# Mutating a minibinder against a YafQ family toxin

The target is a type II toxin-antitoxin system YafQ family toxin from Prevotellaceae.

Target sequence: MELKVTTQFKKDLKRYKHHVNLMNSLEIVLCRLQEEGEVAPEYLPHPLRGDYKDCMECHVMDDFLLIWFDKSEPVIKLLRLGSHAELFGKGKKK

Starting binder: MKIEKEYRVDPDDDTVIIYDRDPDGDTVYVNIFRFTDDGINIYTVESDKNGTYKRYIKLTVIN

Folding the sequences together gives this model.
Amino acid sequence: MELKVTTQFKKDLKRYKHHVNLMNSLEIVLCRLQEEGEVAPEYLPHPLRGDYKDCMECHVMDDFLLIWFDKSEPVIKLLRLGSHAELFGKGKKK
Amino acid sequence: MKIEKEYRVDPDDDTVIIYDRDPDGDTVYVNIFRFTDDGINIYTVESDKNGTYKRYIKLTVIN
């Protein structure tokens, strides 16, 4: 798999560059996405609906979500990284 | 031996280096994030009793 990112994802990642545990966990998640096209079950991956149709979400660590588009094989597009509140505002999604 | 995690941000603010070492010193994990004009490069070196393993992730911005 080939990993591409949006400009927004790059900004999201820059925001958290000092978050050591997040950065380490993210590398592990991205490595498996690149090698196998999926994340390990412990990161609780699941599909999203609505505006994020064909996108996946996982929990990189407590309160930090990664959102990616995986329907353009062999490319995976990383869309967002951040807390639930940051990505969805005061939404009801968990 | 104690578990230690160390990190540094380059003075230029575009490189993050994370060192993670097992208390025994047998396992070392080095993770380097480099932010470039067109994306992010992630360089990872993991060493343990079985050898040294290098990983590279290139993230390219598309718009």
């Amino acid at each position: 798999m080939e990993l591409k990112v949006t400009t927004q994802f790059k900004k999201d990642l820059k925001r958290y560059k000092h978050h050591v545990n997040l950065m380490n966990s993210l590398e592990i998640v991205l490595c498996r996405l690149q090698e196998e096209g999926e994340v390990a079950p412990e990161y609780l991956p699941h599909p999203l609906r609505g505006d994020y149709k064909d996108c996946m979400e996982c929990h990189v660590m407590d309160d930090f979500l990664l959102i990616w588009f995986d329907k353009s094989e062999p490319v995976i597009k990383l869309l967002r990284l951040g807390s639930h509140a940051e990505l969805f505002g005061k939404g009801k999604k968990k | 031996m104690k578990i230690e995690k160390e990190y540094r941000v380059d003075p230029d603010d575009d490189t993050v280096i994370i060192y993670d070492r097992d208390p025994d010193g047998d396992t070392v994990y080095v993770n380097i994030f480099r932010f470039t004009d067109d994306g992010i490069n992630i360089y990872t070196v993991e060493s343990d009793k079985n050898g040294t393993y290098k990983r590279y992730i290139k993230l390219t911005v598309i718009n």

All structures and binding effects here are computed, not measured.

## I to L at position 18, F to M at 35, D to N at 37, G to V at 39

Predicted binding is reduced. In binder strand 2, I18 touches target V20, M23 and N24, while leucine keeps only M23. M35 in strand 3 loses target K17. N37 preserves a backbone hydrogen bond to target K10, and V39 makes no steady contact. Thinner packing may be responsible.

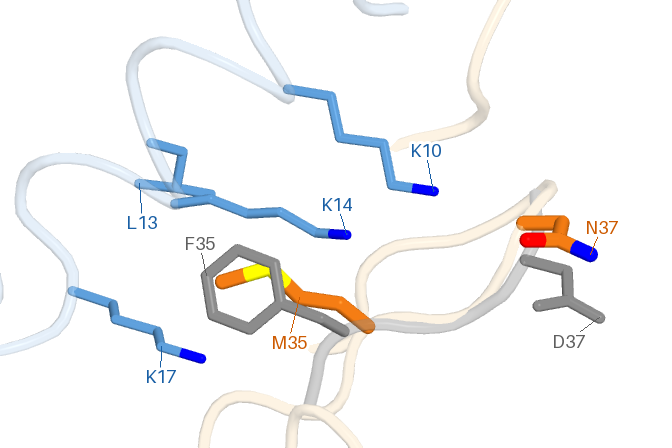
F to M at 35 and D to N at 37 near target K10, L13, K14 and K17, with old side chains gray, new ones orange and target residues blue. In every panel, a dashed line is a polar contact in that particular model; the text goes by what most predictions agree on, which may be fewer bonds.

## F to V at position 33, F to L at 35, I to R at 40, T to Q at 60

Predicted binding is sharply reduced, and the mutant cannot be placed reliably. In the parent, F33, F35 and I40 cover target M23, L13 and neighboring lysines, while T60 pairs with target V5's backbone. Removing two rings and putting positive charge beside target K10 probably spoils this patch.

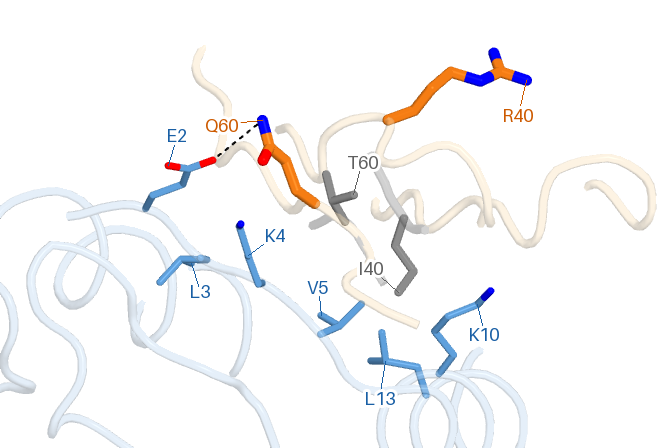
T to Q at 60 and I to R at 40, with target L3, V5, K10 and L13.

## F to M at position 35, G to P at 39

This pair reduces predicted binding. M35 retains the ring's contacts with target L13, K14 and K17, but binder T36 loses its backbone hydrogen bond to target K10. Proline in strand 4 may distort the nearby turn, though methionine could also contribute.

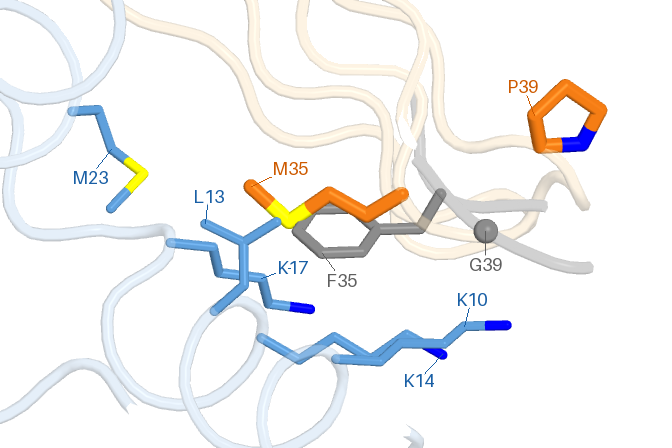
F to M at 35 and G to P at 39, with target K10, L13, K14 and K17.

## V to A at position 9, L to K at 59

The mutant has greatly reduced predicted binding and no dependable pose. The parent's V9 touches target H18, and L59 in strand 5 sits against target L3, V5 and L78. Burying a charge among those hydrophobic residues is the likelier problem.

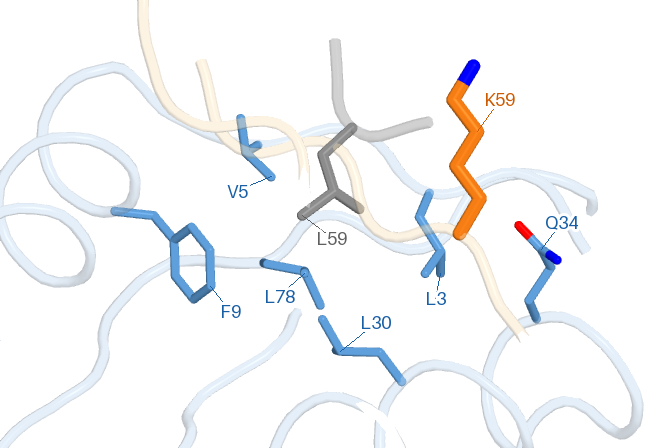
L to K at 59, overlaid on the parent's pose, with target L3, V5 and L78.

## V to I at position 9, D to E at 13, Y to R at 29, F to I at 35

Predicted binding is essentially unchanged, so the parent stays. E13 loses the loop's salt bridge to target K17, and R29 only grazes target N24 and E27, which tyrosine engaged. Possibly compensating, I9 reaches target K17, while I35 still covers target L13 and K14.

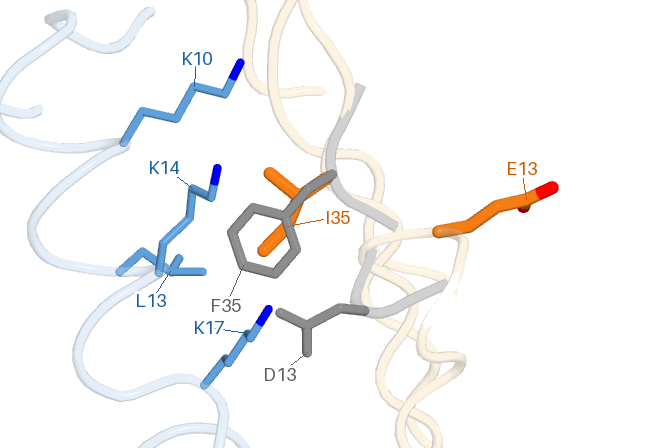
F to I at 35 and D to E at 13, with target K10, L13, K14 and K17.

## N to K at position 31, F to M at 33

These strand 3 mutations reduce predicted binding. K31 keeps the hydrogen bond to target N24 and adds a salt bridge to E27, while M33 keeps target M23 and adds K17. The contacts don't explain the decline.

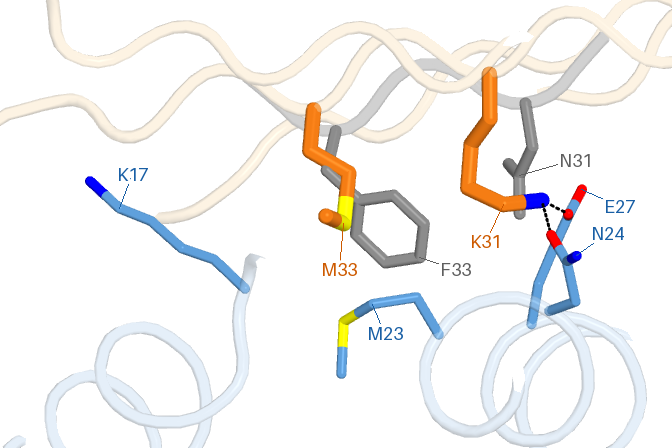
N to K at 31 and F to M at 33, with target K17, M23, N24 and E27.

## N to I at position 31, N to Q at 63

Predicted binding stays about level, and the parent is kept. I31 rests against target N24 and E27 without asparagine's hydrogen bond, and the terminal Q63 lets go of target T7. Neither hydrogen bond appears essential.

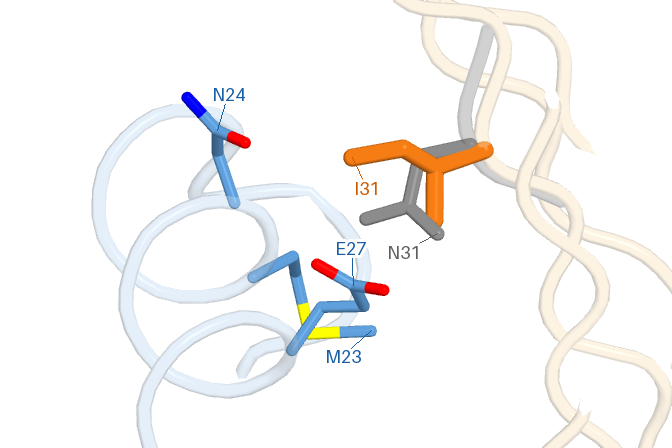
N to I at 31, with target M23, N24 and E27.

## D to G at position 13, Y to K at 29, F to Y at 33, V to L at 61

Predicted binding is improved, and this mutant becomes the parent. Y33 keeps a ring against target M23, reaches L13, and hydrogen bonds to the target backbone at M23 and E27. K29 forms a salt bridge with target E27, G13 trades its predecessor's salt bridge for a backbone hydrogen bond to target K17, and L61 stays on target V5. The added hydroxyl is a plausible contributor, but isn't tested alone.

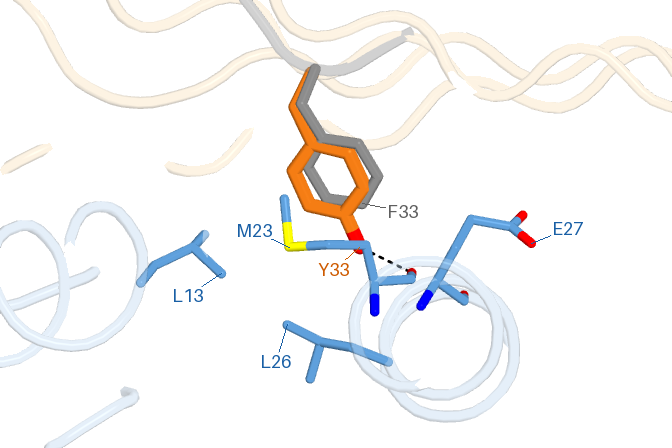
F to Y at 33, with target L13, M23, L26 and E27.

## N to P at position 31, L to A at 61

Predicted binding is heavily reduced. P31 loses hydrogen bonds to target M23 and N24, and A61 scarcely reaches target V5. Since isoleucine was tolerated at 31, proline disrupting the strand or lost bulk at 61 seems a better explanation than the missing bonds.

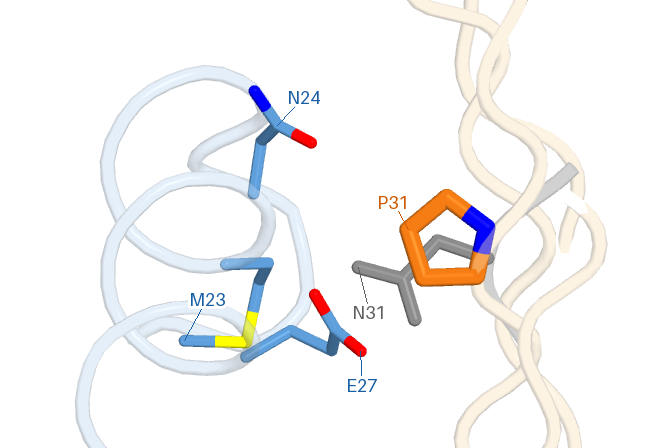
N to P at 31, with target M23, N24 and E27.

## E to S at position 6, Y to Q at 7

This strand 1 pair improves predicted binding and is carried forward. Tyrosine lay against target K17, H18 and V20. Glutamine keeps the latter two and hydrogen bonds to H18 and the K17 backbone. Position 6 makes no steady contact either way, though an indirect effect is possible.

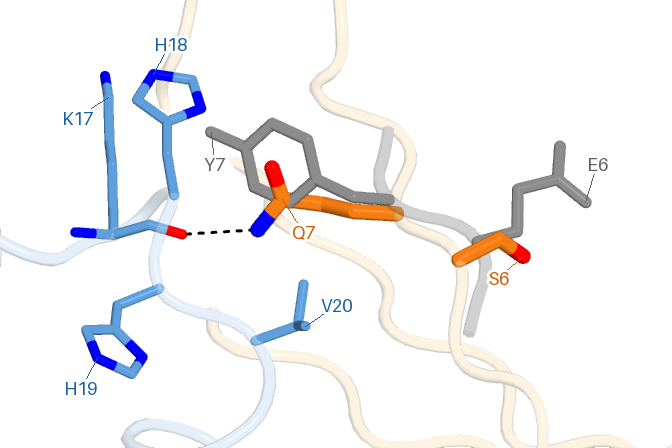
Y to Q at 7 and E to S at 6, with target K17, H18 and V20.

## I to V at position 18, T to P at 60

With predicted binding about unchanged, neither mutation is kept. V18 still covers target V20 and M23. P60, lacking an amide hydrogen, loses the backbone bond to target L3, but keeps the one to V5 and touches K4, which may compensate.

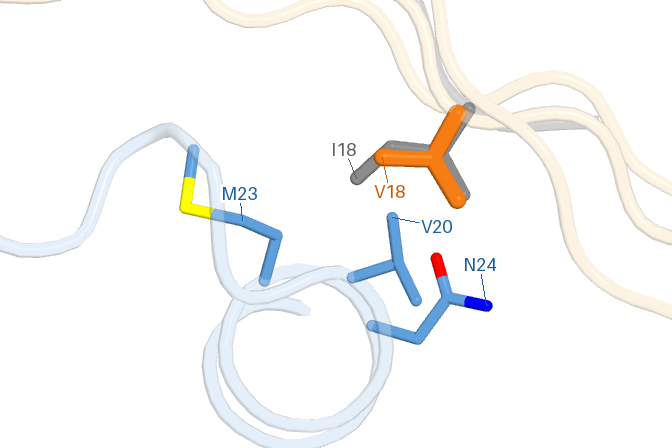
I to V at 18, with target V20, M23 and N24.

## K to L at position 5, V to I at 9

Here predicted binding is reduced. L5 touches target V20 and N21 as lysine did, and I9 meets target H18 more fully. Elsewhere, hydrogen bonds to target N24 and Q34 disappear, so the binder may sit slightly differently.

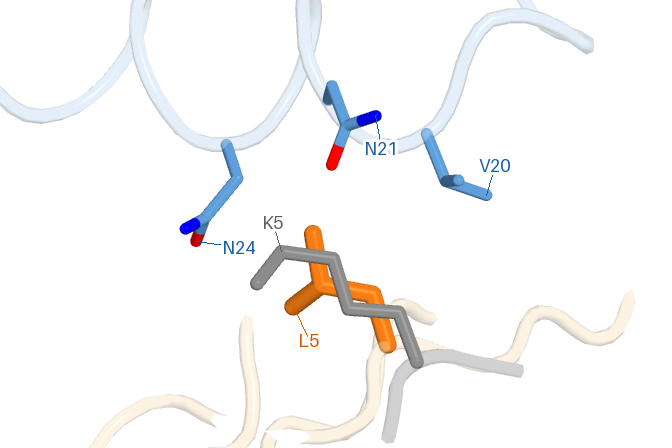
K to L at 5, with target V20, N21 and N24.

## V to I at position 9, L to M at 59

Improved predicted binding makes this the new parent. I9 again meets target H18, and M59 keeps leucine's partners, target L3, V5, L30 and L78. Because I9 also appears in the previous mutant, flexible methionine fitting this hydrophobic pocket is the likelier source of the gain.

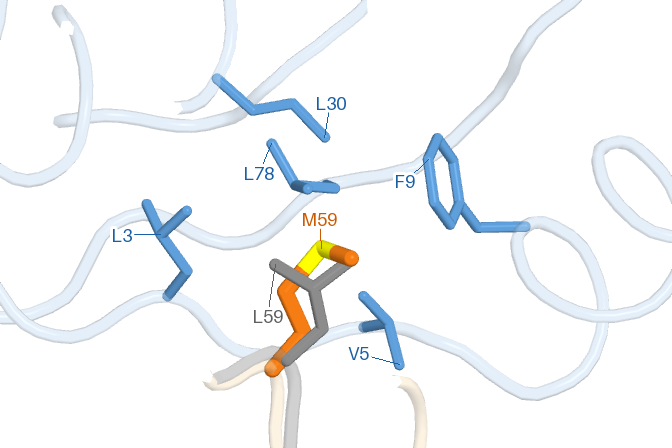
L to M at 59, with target L3, V5, L30 and L78.

## Q to L at position 7, V to I at 28, T to S at 36, D to K at 37

Predicted binding is improved, and all four mutations are kept. L7 gives up the hydrogen bond to target K17's backbone but stays against H18 and V20, where a nonpolar side chain may fit better. I28 makes no steady contact, S36 preserves the backbone bond to target K10, and K37 only brushes it.

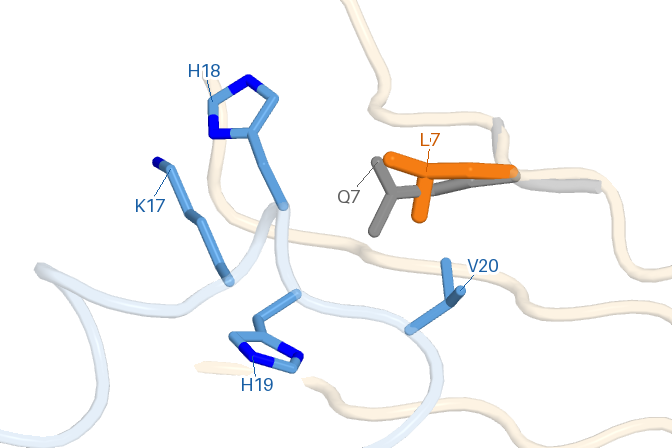
Q to L at 7, with target K17, H18 and V20.

## Y to E at position 33, R to M at 55

The result is strongly reduced predicted binding. E33 loses the ring's packing and hydrogen bonds and brings negative charge close to target E27. M55 in strand 5 still touches target C31 but gives up the salt bridge to E27. Both changes probably make that glutamate harder to accommodate.

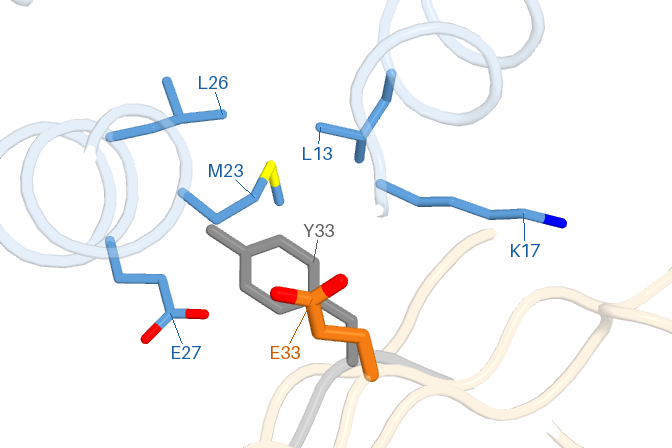
Y to E at 33, with target L13, M23 and E27.

## I to Y at position 3, L to Q at 7

Predicted binding is reduced. Q7 regains its hydrogen bond to target K17's backbone, while loop position 3 has no steady contact before or after. This supports leucine over glutamine beside target V20, although Y3 could act indirectly.

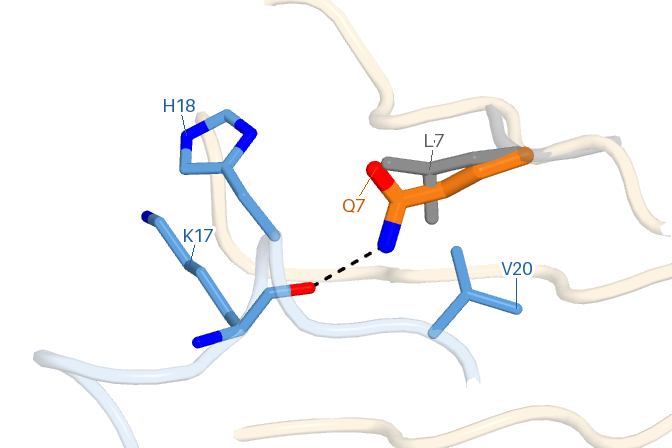
L to Q at 7, with target K17, H18 and V20.

## F to Q at position 35, I to Y at 40, T to K at 44, N to T at 63

No trustworthy pose emerges, and predicted binding is severely reduced. The parent's F35 and I40 together cover target F9, K10, L13 and K14, T44 hydrogen bonds to target E27, and N63 contributes little contact. Polar glutamine and bulky tyrosine may suit the L13 patch poorly.

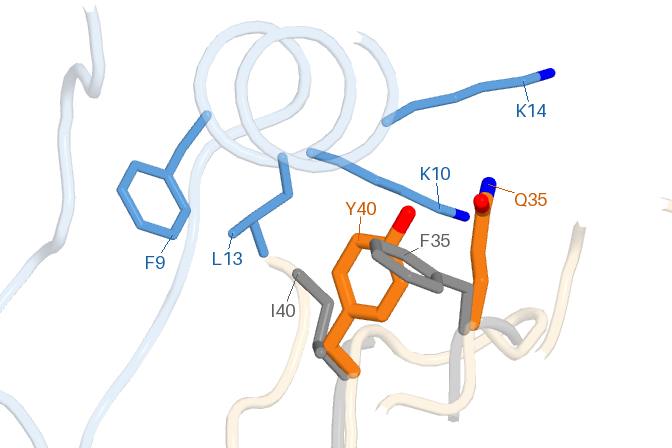
I to Y at 40 and F to Q at 35, with target F9, K10, L13 and K14.

## I to P at position 18, K to L at 37, R to F at 55, I to Y at 62

Predicted binding is much reduced, with no reliable placement. Proline may break strand 2 where I18 covers target V20 and M23, and F55 cannot form the salt bridge to target E27. Y62 replaces a residue nestled against target K4, V5, T6 and K77, whereas K37 had little contact to lose.

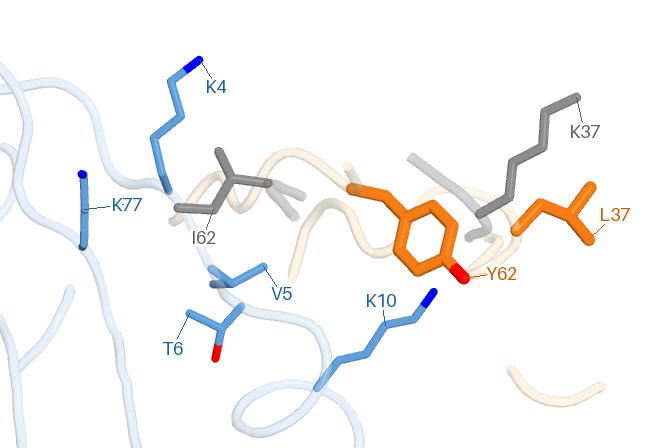
I to Y at 62 and K to L at 37, overlaid on the parent's pose, with target K4, V5, T6, K10 and K77.

## What the predictions favor

The best design is the mutant that introduced L7, I28, S36 and K37, with predicted binding greatly improved over the start.

Final binder: MKIEKSLRIDPDGDTVIIYDRDPDGDTIKVNIYRFSKDGINIYTVESDKNGTYKRYIKMTLIN

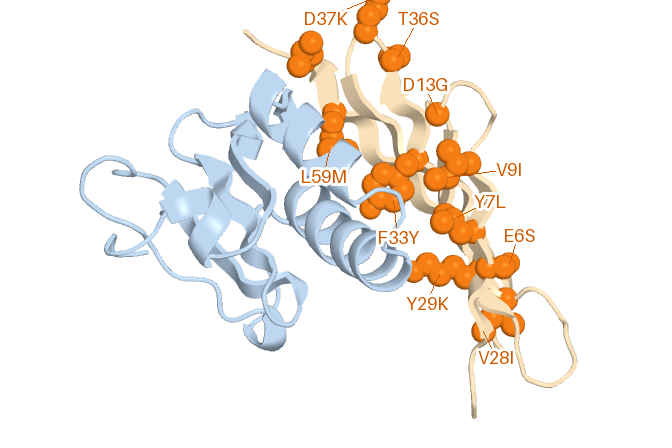
The final complex, with the target pale blue, the binder pale orange and changed side chains as orange spheres.

The predictions favor a binder sheet that covers the target's helices while positions 60 and 62 pair with the backbone of target L3 and V5. Nonpolar side chains carry much of the interface: methionine at 59 in the target's L3, V5, L30 and L78 pocket, leucine at 61 on target V5, phenylalanine or isoleucine at 35 and isoleucine at 40 over target L13, and leucine at 7 with isoleucine or valine at 18 around target V20.

Tyrosine at 33 supplies both packing and hydrogen bonds, and target E27 is met by binder K29, T44 and R55. These preferences are inferred from mutations made in groups.

The predictions argue against charge at 40 or 59, an acid near target E27, shrinking 61, and proline at 18, 31 or 39. An extra salt bridge or hydrogen bond does not by itself guarantee improved predicted binding.